Side-chain swaps in a nanobody directed at a GspE N-terminal domain

The binder, a 120-residue nanobody, covers a surface where helices meet loops on a type II secretion system GspE N-terminal domain-containing protein from unclassified Candidatus Melainabacteria. All structures and binding outcomes here come from computation, and none is measured experimentally.

Target: MTTKKYLLGEILISLGVLTEVQLNLALKKQEEMDAQGKEHKPIGQILLEHGFISPNDLIEAIKIQTKQKEPI

Starting design: QVQLQESGGGLVQPGGSLRLSCAASGSVSSIGKMGWYRQAPGKQREQVATIILIGFTDYADSVKGRFTISRDNAKNTVYLQMNSLKPEDTAVYYCNARYKDELLRVVDSWGQGTQVTVSS

Numbering runs sequentially along each chain, without an antibody scheme. At the start, the binder's CDR2 rests on target Y6, S14, L15 and I64, CDR1 reaches target L15 and E60, and CDR3 lies along the target loop around G16 and V17. Swaps are always in the binder, and each variant is compared with the working design, the best so far.

Variant 1 is G32→R/L53→I. G32 grazes target S14, L15 and G16, while L53 packs and hydrogen-bonds with target S14. The predicted outcome for target engagement is a large loss, with no reliable pose. Arginine may not fit where glycine lay, though the isoleucine could also contribute.

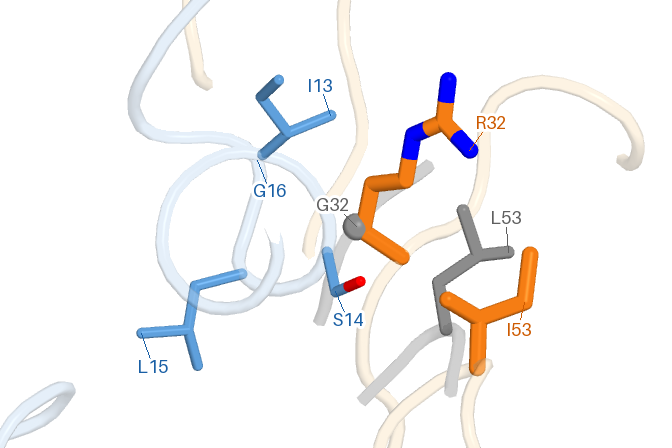
G32→R/L53→I beside target I13 to G16, with old side chains gray, new ones orange and target residues blue. Throughout, dashed lines are the polar contacts of just the one model drawn; the description keeps to bonds found in a majority of the models.

Variant 2, L53→K/V106→T, changes the residues lying on target S14 and V17, respectively. Predicted binding is better, and this becomes the working design. Both new residues keep the old contacts. Binder K33 gains a backbone hydrogen bond to target L15, R98 reaches target V17, and K100 adds target L18 but loses its bond to target Q22. More polar side chains may suit these positions, but neither swap can be credited alone.

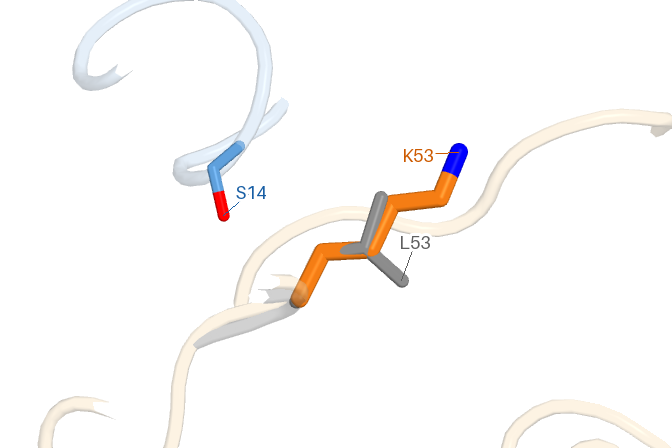
L53→K beside target S14.

Variant 3 modifies the binder through I52→L/I54→V/Y99→R/T106→S. I52 contacts target S14 and L15, I54 target Y6 and S14, and T106 target V17, while Y99 brushes target G16. Predicted affinity falls sharply, and the complex cannot be modelled with confidence. Three swaps are conservative, so exact shape may matter, although the new charge is another suspect.

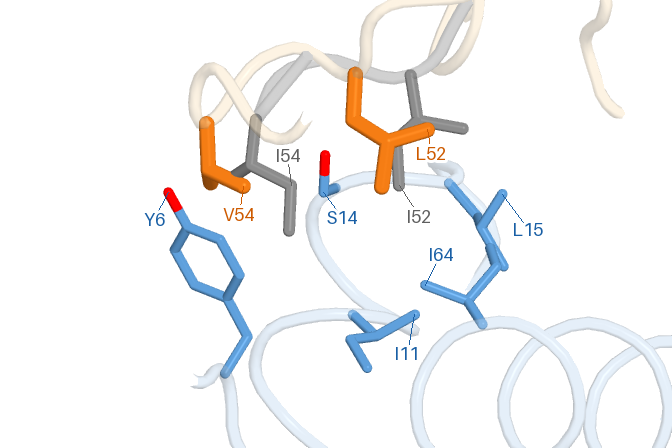
I54→V/I52→L with target Y6, I11, S14, L15 and I64.

Variant 4 is I52→H/K53→L/R98→N/L104→T. I52 and K53 sit on target S14, I52 also on L15, R98 meets target V17, and L104 skims target T19 and Q22. The computed result is a large loss, without a dependable pose. Leucine at 53 already binds in the starting model, so polar histidine against target L15 is a likelier cause.

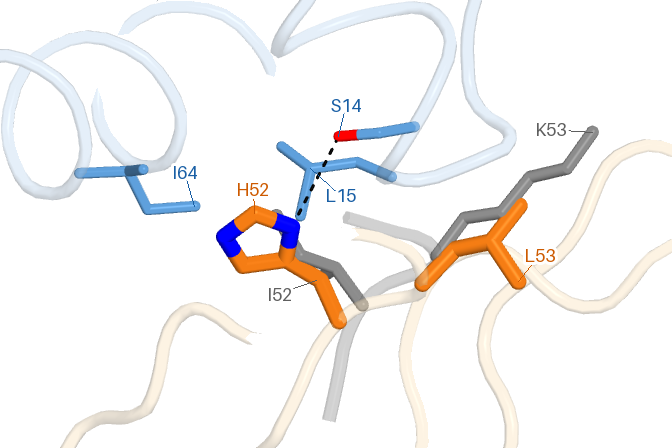
I52→H/K53→L with target S14, L15 and I64.

Variant 5 pairs K100→N/L104→S. K100 lies along target V17, L18 and T19 and hydrogen-bonds to the backbone of target V17 and F52, whereas L104 makes only glancing contact. Modelled binding is worse than the working design's. N100 retains only target T19, and S104 is as peripheral as before. Asparagine is probably too short to reach the backbone that lysine binds.

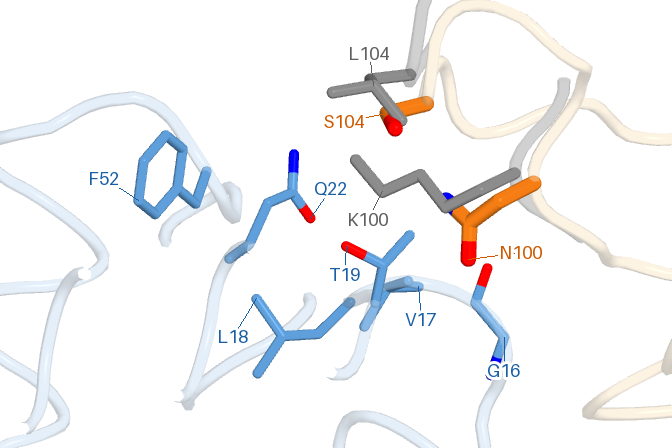
K100→N/L104→S with target G16 to T19, Q22 and F52.

Variant 6 introduces V28→T/S30→T/R98→V/Y99→H. V28 and S30 have no stable target contact, R98 touches target V17, and Y99 grazes target G16. Predicted affinity rises, and all four swaps carry forward. V98 now packs on target G16, T30 brushes target G16 and T19, and H99 remains marginal. Compact valine may fit well against the target's glycine, though its contribution is not isolated.

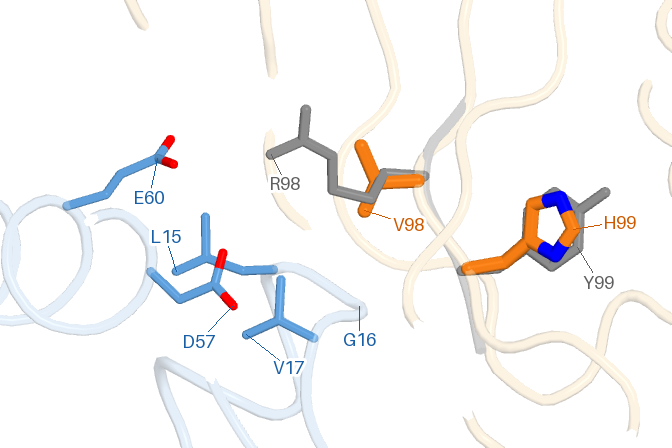
R98→V/Y99→H with target L15, G16, V17, D57 and E60.

Variant 7 is G32→Y/F56→M. G32 lies lightly against target I13 to G16, and F56 packs on target Y6, I64 and Q68. Engagement is predicted to suffer greatly, and no trustworthy pose emerges. A bulky residue at 32 again suggests crowding, but losing the ring at 56 may matter too.

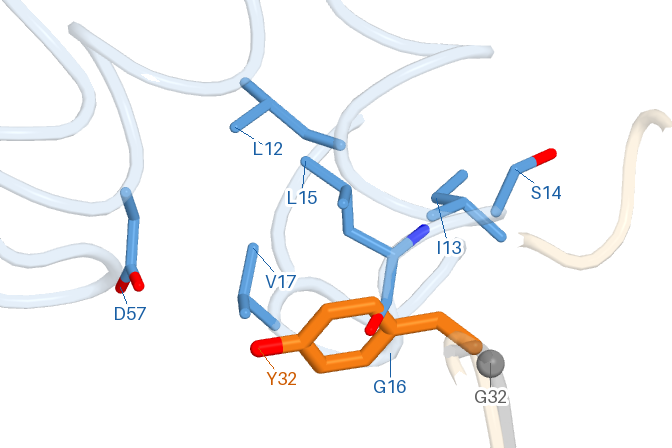
G32→Y laid onto the earlier design's pose, with target L12 to V17 and D57.

Variant 8 combines I52→D/K53→R/I54→L/T106→R. All three CDR2 residues contact target S14, with I52 also on target L15 and I64 and I54 on target Y6. T106 rests on target V17. Computed binding is far worse. Yet D52 hydrogen-bonds to target S14, R53 bonds to the target I13 backbone, and R106 forms a salt bridge with target D57. L54 keeps its packing, but D52 loses target I64. Placing a carboxylate against a hydrophobic patch plausibly costs more than the new bonds repay.

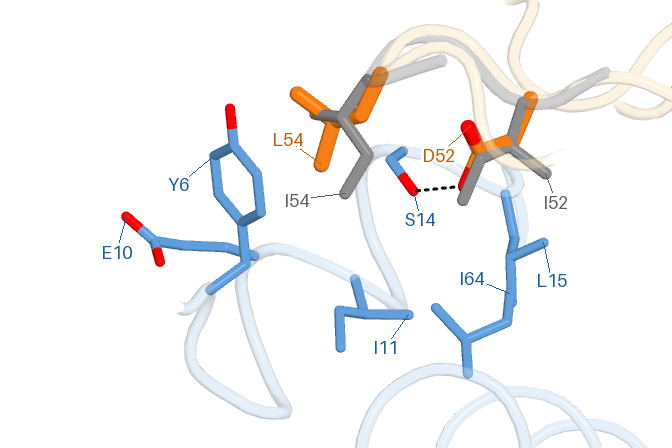
I52→D/I54→L with target Y6, E10, I11, S14, L15 and I64.

Variant 9, V98→A/T106→S, trims the residues packed on target G16 and V17. Expected affinity drops steeply. A98 and S106 only graze the loop, suggesting that the missing methyl groups provide useful packing.

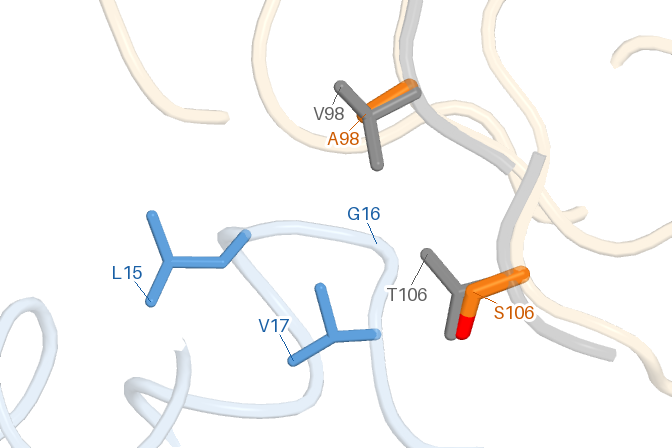
V98→A/T106→S with target L15, G16 and V17.

Variant 10 is L104→G/D108→N. L104 skims target T19 and Q22, and D108 has no lasting target contact. The predicted outcome is an improvement, and the working design takes both swaps. The G104 backbone hydrogen-bonds to target Q22, and binder K100 regains its own bond to that residue. Glycine may let CDR3 settle closer, though removing the charge at 108 could also help.

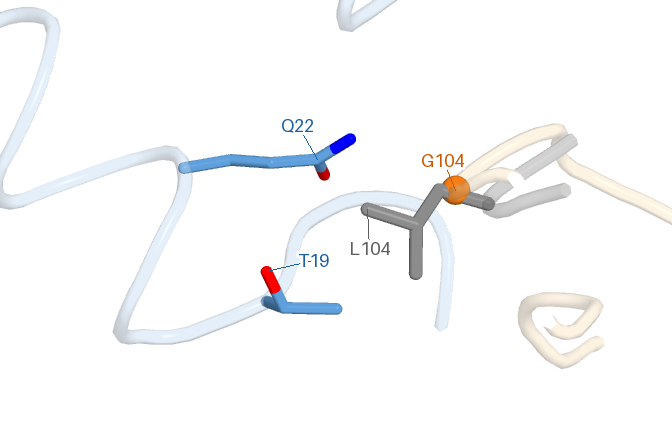
L104→G with target T19 and Q22.

Variant 11 is K33→F/I54→V. K33 packs on target L15, bonds to its backbone and forms a salt bridge with target E60. I54 contacts target Y6 and S14. Predicted binding is much poorer than the working design's, and the pose is uncertain. Phenylalanine cannot pair with glutamate, and valine offers less packing surface, so either may be responsible.

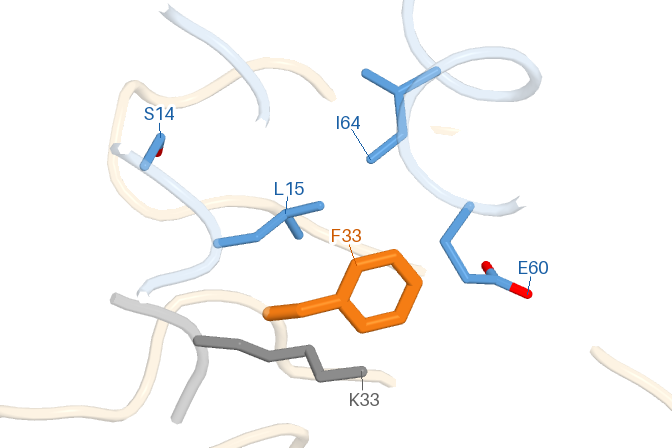
K33→F with target S14, L15, E60 and I64.

Variant 12 makes the swaps I52→L/K100→I. I52 packs on target S14, L15 and I64, and K100 hydrogen-bonds to target V17, F52 and Q22. Modelled affinity falls a long way. L52 loses target S14, and I100 packs along target G16 to T19 without the hydrogen bonds. Binder G104 and T106 also lose their contacts, suggesting that lysine's amino group anchors the wider CDR3 loop.

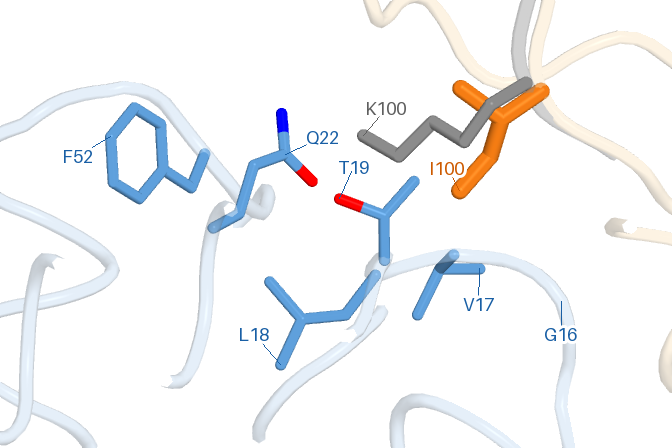
K100→I with target G16 to T19, Q22 and F52.

Variant 13 is K33→V/I52→T/K53→I/I54→Y. These positions hold target S14 and L15 and extend to target Y6, E60 and I64. The predicted effect on engagement is a heavy loss, with no credible pose. Removing the salt bridge while reshaping CDR2 probably disturbs too much, and the causes cannot be separated.

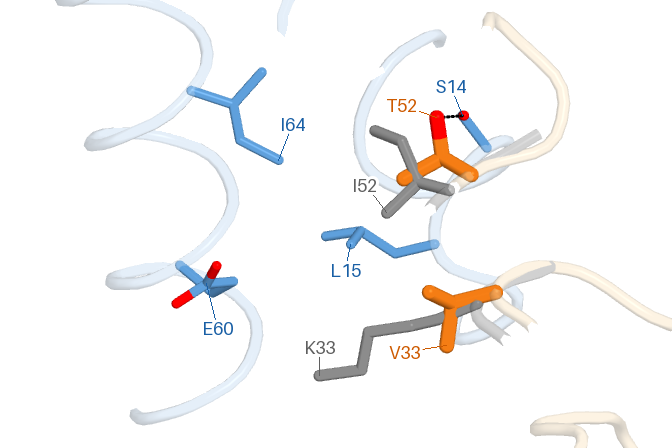
K33→V/I52→T with target S14, L15, E60 and I64.

Variant 14 is I52→L/I54→L/V98→I/K100→R. The isoleucines flank target S14, V98 meets target G16, and K100 binds the adjoining target loop. Computed binding is far below the working design's, and the binder cannot be placed reliably. Every swap preserves chemical class, which points to shape as a constraint.

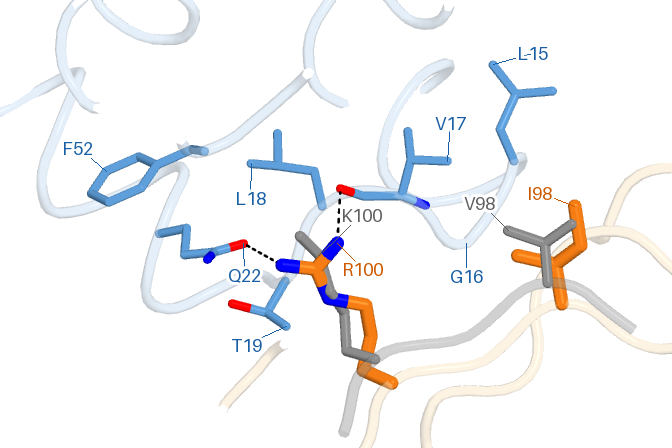
K100→R/V98→I with target L15 to T19, Q22 and F52.

Variant 15 introduces G32→L/I52→E/G55→W/F56→S. G32 brushes target I13 to G16, I52 and F56 share target I64, and G55 has no regular target contact. Predicted affinity falls markedly, and no firm pose is found. Two hydrophobic contact residues turn polar and two glycines gain bulk, any of which could be disruptive.

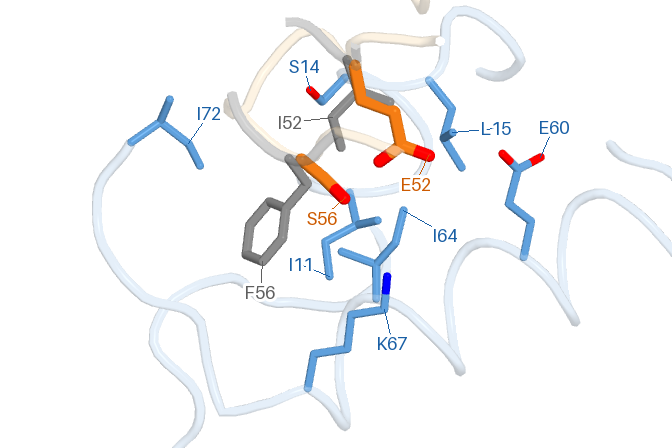
F56→S/I52→E laid onto the earlier design's pose, with target I11, S14, L15, E60, I64, K67 and I72.

Variant 16 is K33→L/F56→L. K33 engages target L15 and E60, and F56 packs on target Y6 and I64. The modelled outcome is a large loss. L33 keeps target L15 and adds a backbone bond to target S14 but lacks the salt bridge, while L56 only grazes target I64. The lost charge pair and aromatic packing probably outweigh the extra bond.

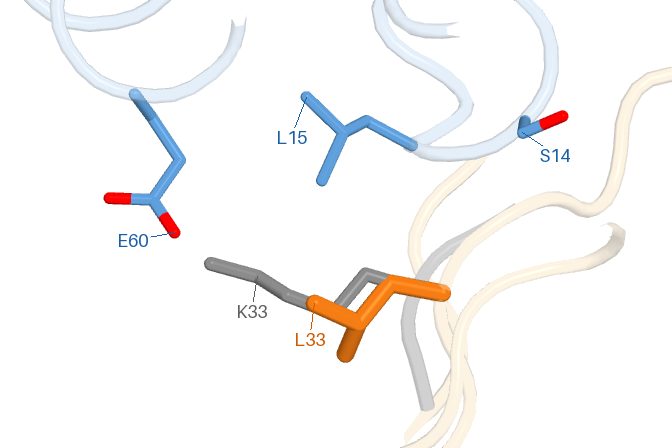
K33→L with target S14, L15 and E60.

The best design overall is variant 10, carrying V28→T/S30→T/L53→K/R98→V/Y99→H/L104→G/V106→T/D108→N. It is predicted to bind far better than the start, with a confidently modelled interface.

Final design: QVQLQESGGGLVQPGGSLRLSCAASGSTSTIGKMGWYRQAPGKQREQVATIIKIGFTDYADSVKGRFTISRDNAKNTVYLQMNSLKPEDTAVYYCNAVHKDELGRTVNSWGQGTQVTVSS

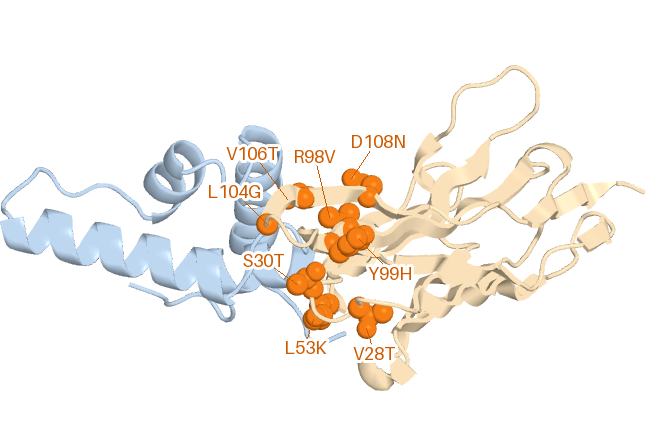
The whole final complex, with the target pale blue, the binder pale orange and side chains that differ from the start as orange spheres.

No swap is tested alone, so the preferences are inferences. On the helical side, the predictions favor binder I52 and I54 around target S14, with aromatic F56 against target Y6 and I64. Binder K33 supplies both a backbone bond to target L15 and a positive charge for target E60. Position 53 binds target S14 largely through backbone and accommodates lysine.

Along the target loop, the predictions favor small branched side chains, binder V98 and T106, on target G16 and V17. They also favor a long lysine at 100 to reach the target V17 and F52 backbone, and glycine at 104 beside target Q22. They argue against bulk at binder 32, replacing either isoleucine even with a close relative, removing the lysines at 33 and 100 or the ring at 56, and trimming 98 and 106 together.